The target was a response regulator from Flavobacteriaceae.

Target sequence: MTTILLIEDHIGILENTAELLELEGYRVIKAKNGKEGLKELASFIPDLIICDLLMPEMDGLTLLAMLGKHPDYKKIPFIFFSAKAEKMDIKKGLDLGADDYLVKPLELEDLLASIKKCLRRKKLS

Starting minibinder sequence: SGKKTKKEKEKENEESAQAYQEIELKLYLLIKKNPEYDKQIGKEAKEVLKEIRDKFKKHGPYPPKKIVEEFKKKLDKILEKYNKLKQ

Modelled complex:
Amino acid sequence: MTTILLIEDHIGILENTAELLELEGYRVIKAKNGKEGLKELASFIPDLIICDLLMPEMDGLTLLAMLGKHPDYKKIPFIFFSAKAEKMDIKKGLDLGADDYLVKPLELEDLLASIKKCLRRKKLS
Amino acid sequence: SGKKTKKEKEKENEESAQAYQEIELKLYLLIKKNPEYDKQIGKEAKEVLKEIRDKFKKHGPYPPKKIVEEFKKKLDKILEKYNKLKQ
């Protein structure tokens, strides 16, 4: 069963996105910020990470940078799912190594398609 | 005055996008969770989801606050009906 770590500080979006992904057959580990995300990674390595960019304490760019320094974590596909839509922010995320940057609001079918695409790329590398 | 800075407009747009995303998620879940005995709830959610997506296409890239508020009211009505069925 494919496990997704979902990092999102908006509680409504976190809970509802997790429920949606579970209905689609994924196991979901939830974290409310980057620090909780790191704590979950210490216990279990997910197949894919979905992370908001704007979060208190540790934002998504800081988290991605930290993961990139760790041999076990840097290979995990990483998707930004964020309301931050400026071209500069998208470029920063992709340049730092994110596998996709999804801008809210997004049709849920497109979220699911991005997940499948990123998981397929990992299997081929 | 009432004029917003670039930063304040950006923040408002981000908040509106977040609210829209939550509405879409809740509607989608109502559709997925109500295939049988709650068919009317699922049909209403599907119709509202199509309507908000169609209106958003006309207004992109950020959903206007007024549109988001309109559809939150529609979602709340559907949720009220759904919660009564669960009692």

All structures and changes in binding reported here were predicted by computation, and none was measured.

## Mutant 1: E10->K and E14->Q

The first mutant combined E10->K and E14->Q, and its predicted binding was on par with that of the starting design. In binder helix 1, K10 removed a like-charge pairing with target E86 but only grazed that residue. Q14 lost the salt bridge to target K84 and lay against L54 and A83. The starting sequence remained the working design.

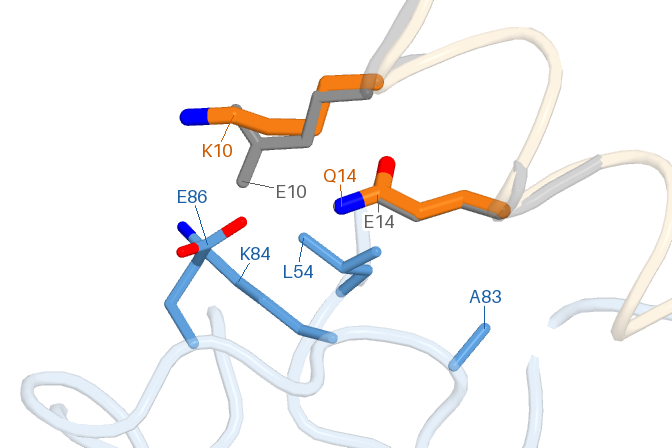
E10->K and E14->Q, with old side chains in gray, new ones in orange and target L54, A83, K84 and E86 in blue. Only one of the repeated predictions is pictured each time, with dashes for its possible hydrogen bonds; only those that persist from model to model count as bonds in the text.

## Mutant 2: E24->I

The E24->I swap was predicted to help binding. Binder E24, in helix 1, had touched target L108 and hydrogen-bonded to its backbone, but sat near the negative charge of E109. Isoleucine only brushed target P105 and L106. Meanwhile, binder Y28 gained hydrogen bonds to target E107 and E109, and binder L25 shifted from target T17 and L108 to L20. The benefit probably came from relieving repulsion and letting these neighbours resettle. This mutant became the working design.

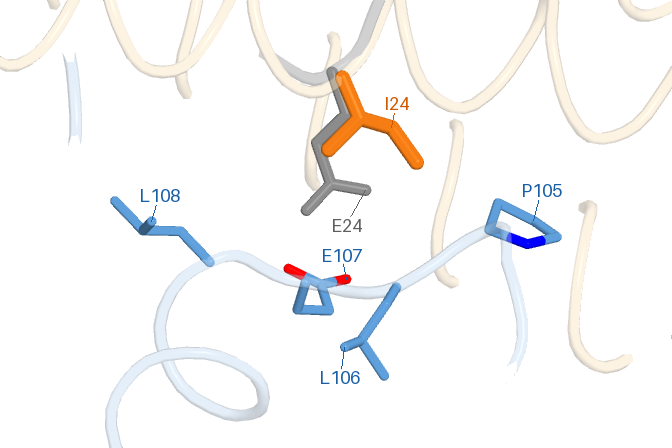
E24->I beside target P105, L106, E107 and L108.

## Mutant 3: K39->E

For the K39->E mutant, computed affinity stayed level with that of the working design. Neither side chain at this helix 2 position made lasting contact with the target, which may be why a charge reversal was tolerated. The working design was unchanged.

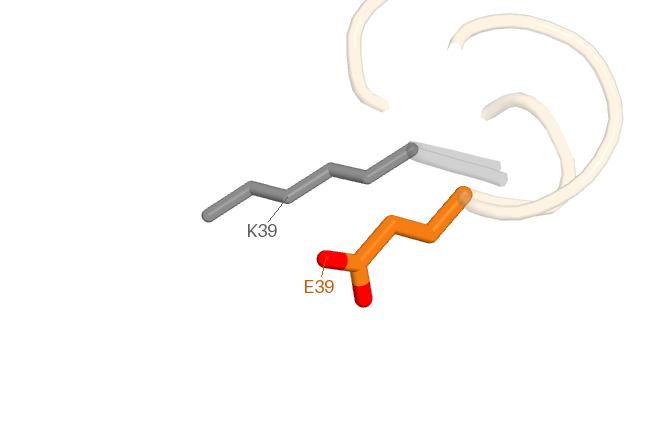
K39->E, with no target residue near enough to be drawn.

## Mutant 4: R53->H

With R53->H, predicted affinity was neither raised nor lowered. In the working design, R53 reached from helix 2 to form a salt bridge with target E107. Histidine stayed against the same glutamate and offered a hydrogen bond instead, apparently an adequate substitute. The swap was not kept.

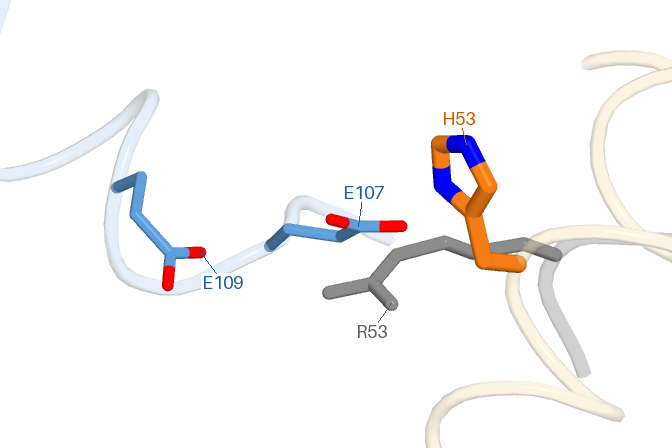
R53->H near target E107 and E109.

## Mutant 5: R53->K

The prediction for R53->K was that it left binding unchanged. Lysine preserved the positive charge and still rested on target E107, but formed no salt bridge. Together with the histidine mutant, this suggested that the bridge itself contributed little. Arginine was retained.

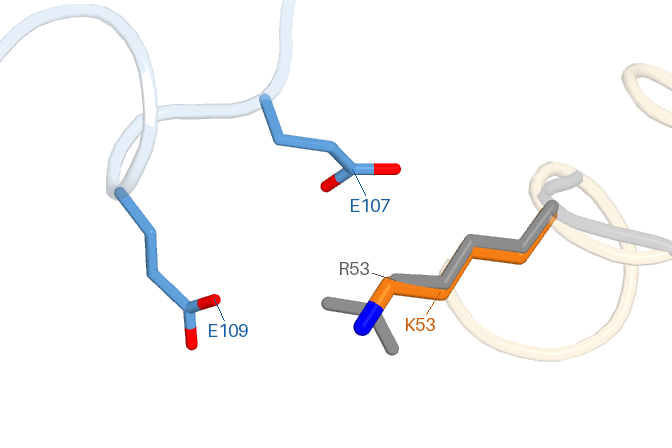
R53->K with target E107 and E109.

## Mutant 6: E14->Q

Assessed on its own, E14->Q gave modelled binding comparable to that of the working design. Glutamine maintained the contact with target A83 and gave up the salt bridge to K84. As in the first mutant, the loss carried no evident cost, perhaps because water competes well for such charged groups. The swap was set aside.

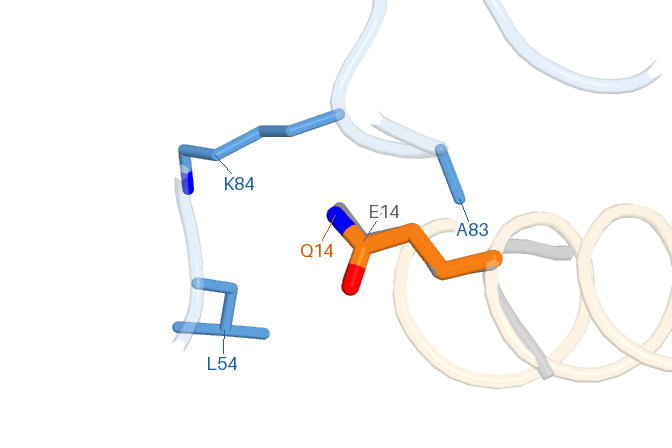
E14->Q alongside target L54, A83 and K84.

## Mutant 7: E22->L

The E22->L swap was neutral for predicted binding. Binder E22, in helix 1, lay over target G12, and leucine extended that contact to I13. The extra nonpolar contact brought no discernible advantage, and glutamate stayed.

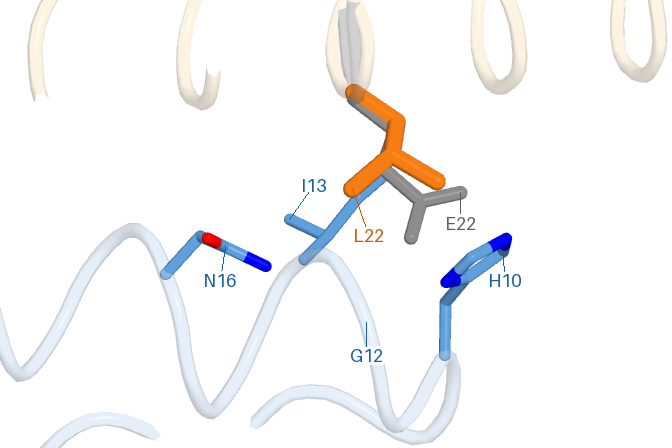
E22->L facing target H10, G12, I13 and N16.

## Mutant 8: Q18->E

For Q18->E, the expected affinity held steady. Binder Q18, in helix 1, touched target I13, A83 and K104 and hydrogen-bonded to the lysine. Glutamate lay against target H10 and I13 and formed a salt bridge with K104, but also approached the acidic E8 and D52. Attraction and repulsion may have cancelled, and the swap was not adopted.

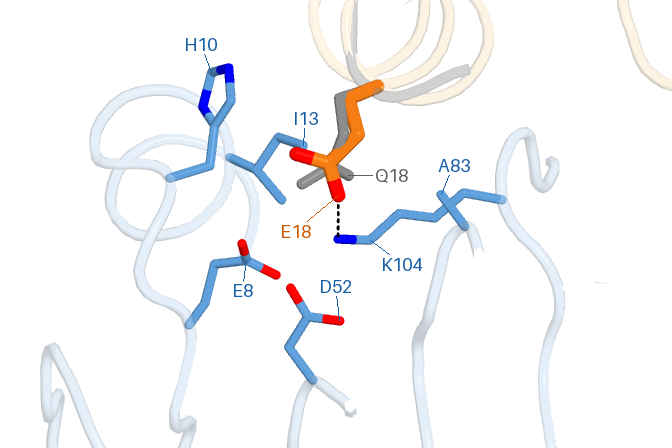
Q18->E among target E8, H10, I13, D52, A83 and K104.

## Mutant 9: F56->N

The next swap, F56->N, neither raised nor lowered computed affinity. The phenylalanine in helix 2 had leaned on target P105, whereas asparagine made no persistent contact. Binder loop residues P61 and P63 gained contacts with target A85 and P105, respectively, which may have compensated for the missing ring. The working design kept F56.

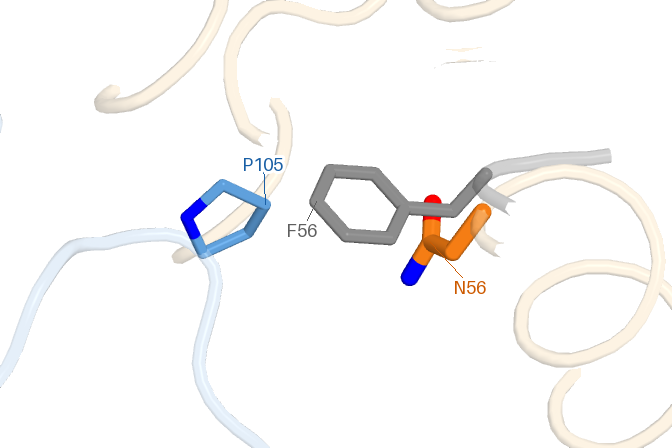
F56->N and target P105.

## Mutant 10: L29->P

L29->P was predicted to weaken binding greatly. Leucine, in helix 1, had fitted against N16, E19 and L20 on a target helix, and proline reached only L20. Proline also lacks the backbone amide hydrogen that sustains a helix, so the swap probably strained the main binding helix as well as shrinking its contact surface. It was rejected.

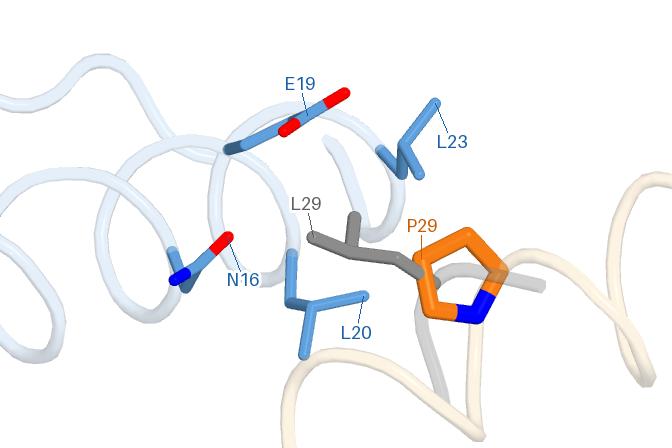
L29->P opposite target N16, E19, L20 and L23.

## Mutant 11: Q21->R

The Q21->R mutant had far weaker predicted binding than the working design. From helix 1, Q21 had nestled among target I13, F81, K104 and P105 and hydrogen-bonded to the backbone of L106. Arginine lost that bond and the contacts with F81 and P105, and brought a positive charge close to K104. Binder E14 also parted from target A83 and K84. The site appeared to suit a neutral amide much better than a long, charged side chain, and Q21 was retained.

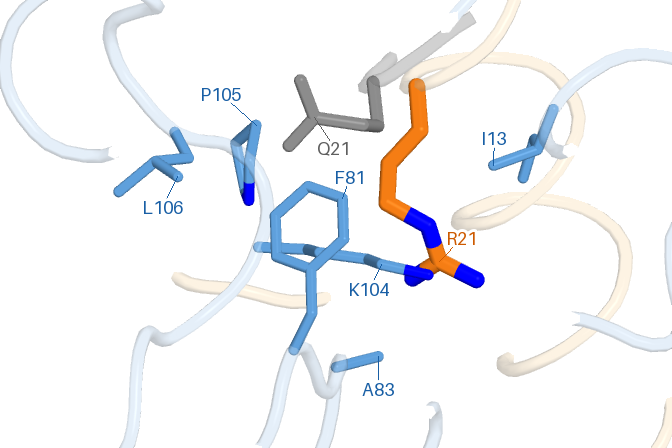
Q21->R amid target I13, F81, A83, K104, P105 and L106.

## Mutant 12: Q18->K

The Q18->K swap made no appreciable difference to modelled binding. Lysine kept the contacts with target I13 and A83 and added H10, but no longer touched or hydrogen-bonded to K104. Since glutamine, glutamate and lysine fared alike, their shared contact with target I13 may have mattered more than charge. The swap was not carried forward.

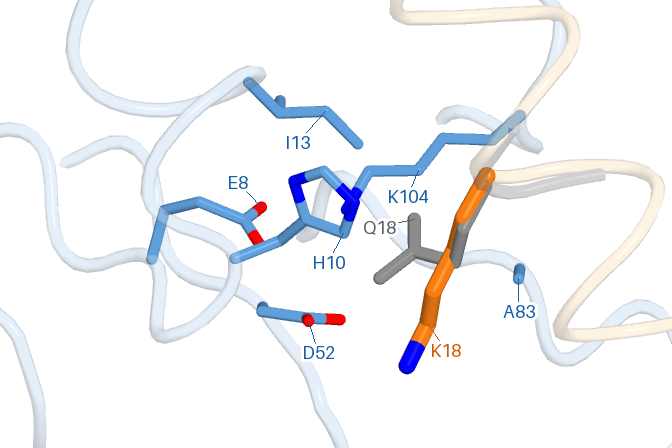
Q18->K with target E8, H10, I13, D52, A83 and K104.

## Mutant 13: A17->V and Q18->E

For the mutant pairing A17->V with Q18->E, predicted affinity stayed level. In helix 1, valine preserved alanine's contact with target K104 and also reached A83. Binder E18 again formed a salt bridge with target K104, this time near the acidic E8, D9 and D52. Compared with Q18->E alone, the larger neighbour added no evident benefit, and neither swap was kept.

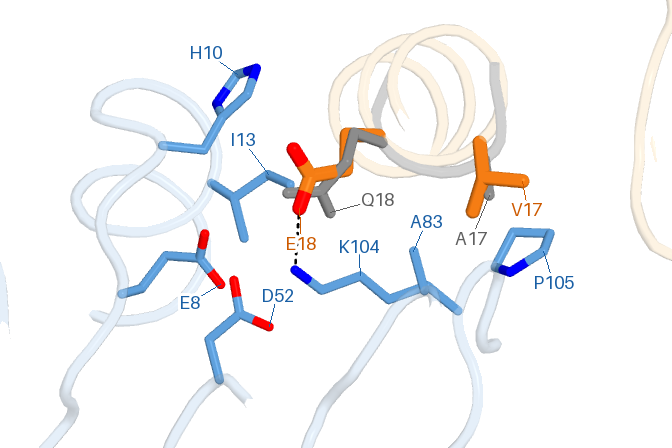
A17->V and Q18->E near target E8, H10, I13, D52, A83, K104 and P105.

## Mutant 14: L29->E

With L29->E, computed affinity was lowered relative to the working design. Glutamate still touched target N16 and L20, but placed a negative charge beside E19, against which leucine had simply rested. Binder E22 also lost its contact with target G12. Because glutamate is readily accommodated in helices, the result pointed to a preference for leucine's nonpolar side chain, beyond any backbone effect of proline. The swap was discarded.

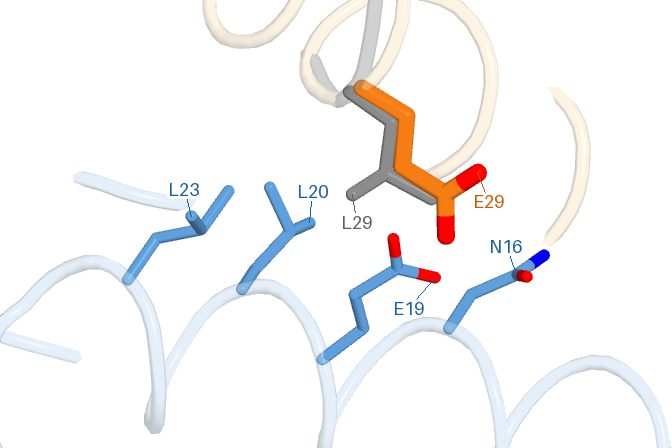
L29->E beside target N16, E19, L20 and L23.

## Mutant 15: Y20->M and K39->E

Together, Y20->M and K39->E were expected to strengthen binding. Methionine, in helix 1, lay against target P105 as tyrosine had, binder position 39 remained out of contact, and binder A17 gained a contact with target A83. K39->E alone had been neutral on the same background, so Y20->M was the likelier cause, although a joint effect could not be excluded. A flexible side chain may have fitted the proline ring better. Both swaps entered the working design.

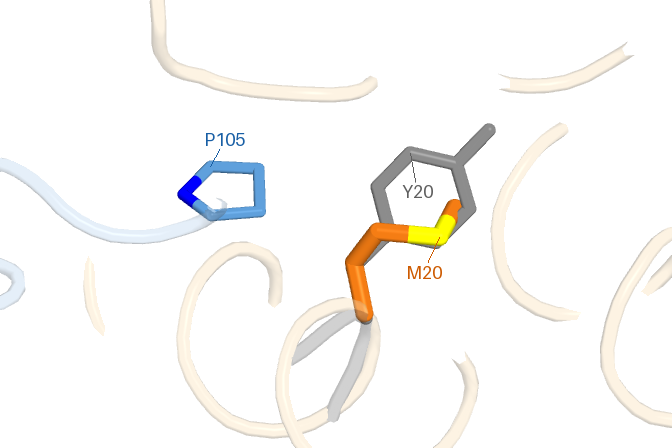
Y20->M next to target P105.

## Mutant 16: K55->Y

The K55->Y mutant showed stronger predicted binding than the working design. Neither lysine nor tyrosine at this helix 2 position engaged the target steadily. Elsewhere, binder E10 and P61 came to rest on target E86 and P105, respectively, while binder Y62 lost its contact and backbone hydrogen bond with target A85. The binder loop may have shifted, but the contacts did not clearly explain the gain. The swap was carried forward.

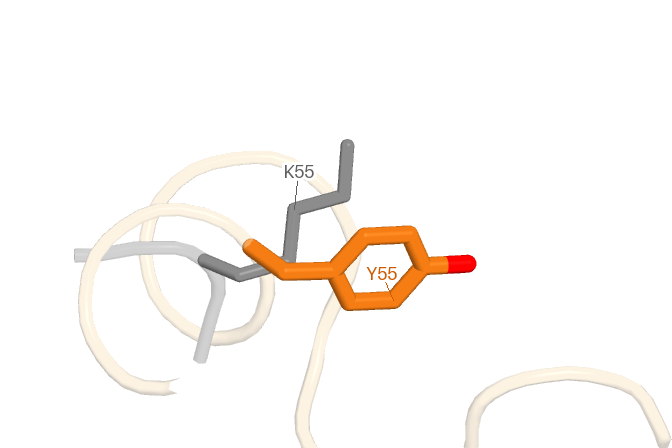
K55->Y, with no target residue close enough to appear.

## Mutant 17: K32->R

The K32->R swap was computed to be neutral for binding. Arginine, in helix 1, maintained lysine's contact with target L20 and added a salt bridge to target E24. As at binder positions 14 and 53, the presence of a salt bridge seemed to count for little, and K32 stayed.

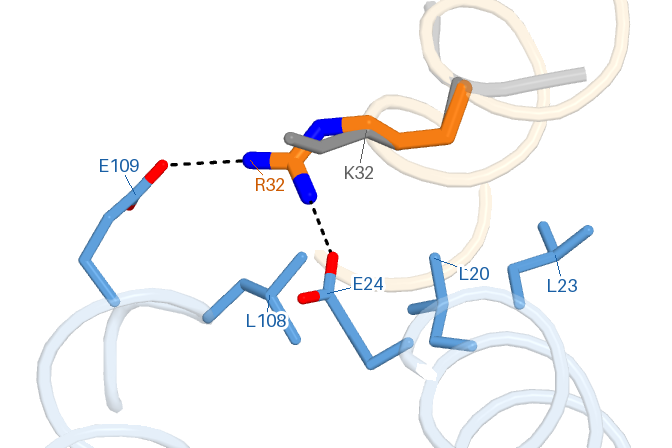
K32->R with target L20, L23, E24, L108 and E109.

## Mutant 18: A17->T and L29->W

For the mutant carrying A17->T and L29->W, predicted affinity fell. Threonine touched target A83 and K104, as alanine had. Tryptophan hydrogen-bonded to target E19 but lost leucine's contacts with N16 and L20, and binder K33 no longer lay against E19. A poor fit of the bulky ring would agree with the other swaps at position 29, although neither change was tested alone. Both were rejected.

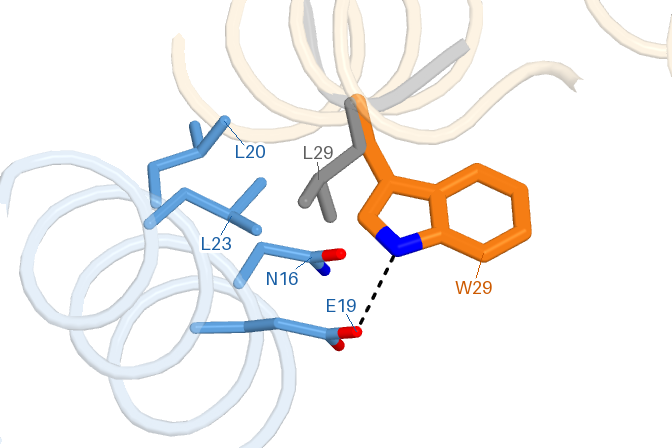
L29->W facing target N16, E19, L20 and L23.

## Mutant 19: Y28->M

With Y28->M, modelled affinity was neither higher nor lower. Tyrosine, in helix 1, had spanned target L20, E107, L108 and E109, hydrogen-bonding to both glutamates. Methionine retained only L20 and L108, which suggested that covering these leucines mattered more than the hydrogen bonds. It also made relief of repulsion the more plausible explanation for the earlier effect of E24->I. The working design kept Y28.

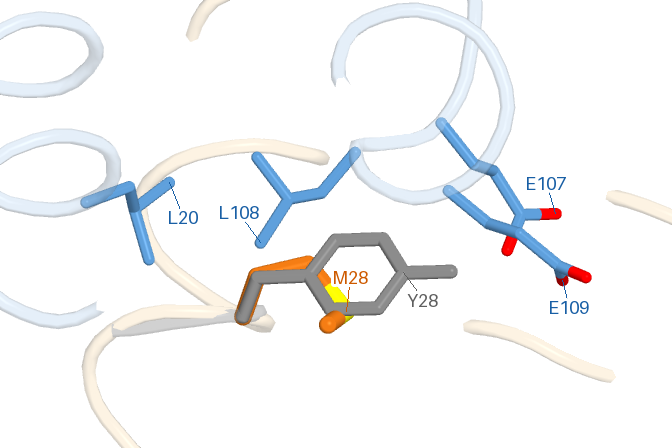
Y28->M near target L20, E107, L108 and E109.

## The final design and the target's preferences

The best design carried Y20->M, E24->I, K39->E and K55->Y, and its predicted binding was far stronger than that of the starting design, with a confidently modelled interface.

Final sequence: SGKKTKKEKEKENEESAQAMQEIILKLYLLIKKNPEYDEQIGKEAKEVLKEIRDYFKKHGPYPPKKIVEEFKKKLDKILEKYNKLKQ

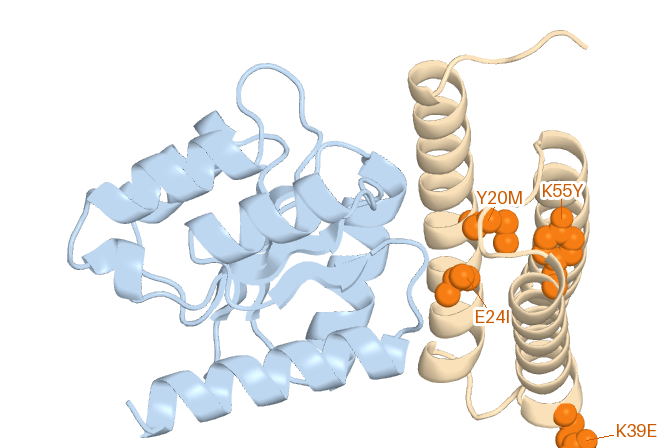
The whole final complex, with the target in pale blue, the binder in pale orange and the side chains that differ from the start as orange spheres.

The predictions favoured an interface carried by binder helix 1, where positions 21 and 29 were the most sensitive of those tested. Position 21 was best served by a neutral amide that fitted among target I13, F81, K104 and P105 and bonded to the L106 backbone. Position 29 favoured a medium-sized, helix-compatible nonpolar side chain against target N16, E19 and L20. Between them, binder L25, which was never varied, covered target I13, N16 and L20, while either tyrosine or methionine at position 28 covered target L20 and L108.

Around this core, the predictions preferred uncharged isoleucine to glutamate at binder position 24, probably methionine at 20 against target P105, and tyrosine at 55 for reasons that remained unclear. Binder positions 14, 18, 22, 32, 39, 53 and 56 tolerated the swaps tried, and adding salt bridges brought no predicted gain. The features to avoid were a long, positive side chain at binder position 21, a negative charge at 24 or 29 near target E109 or E19, and proline or, less certainly, a bulky aromatic ring at 29.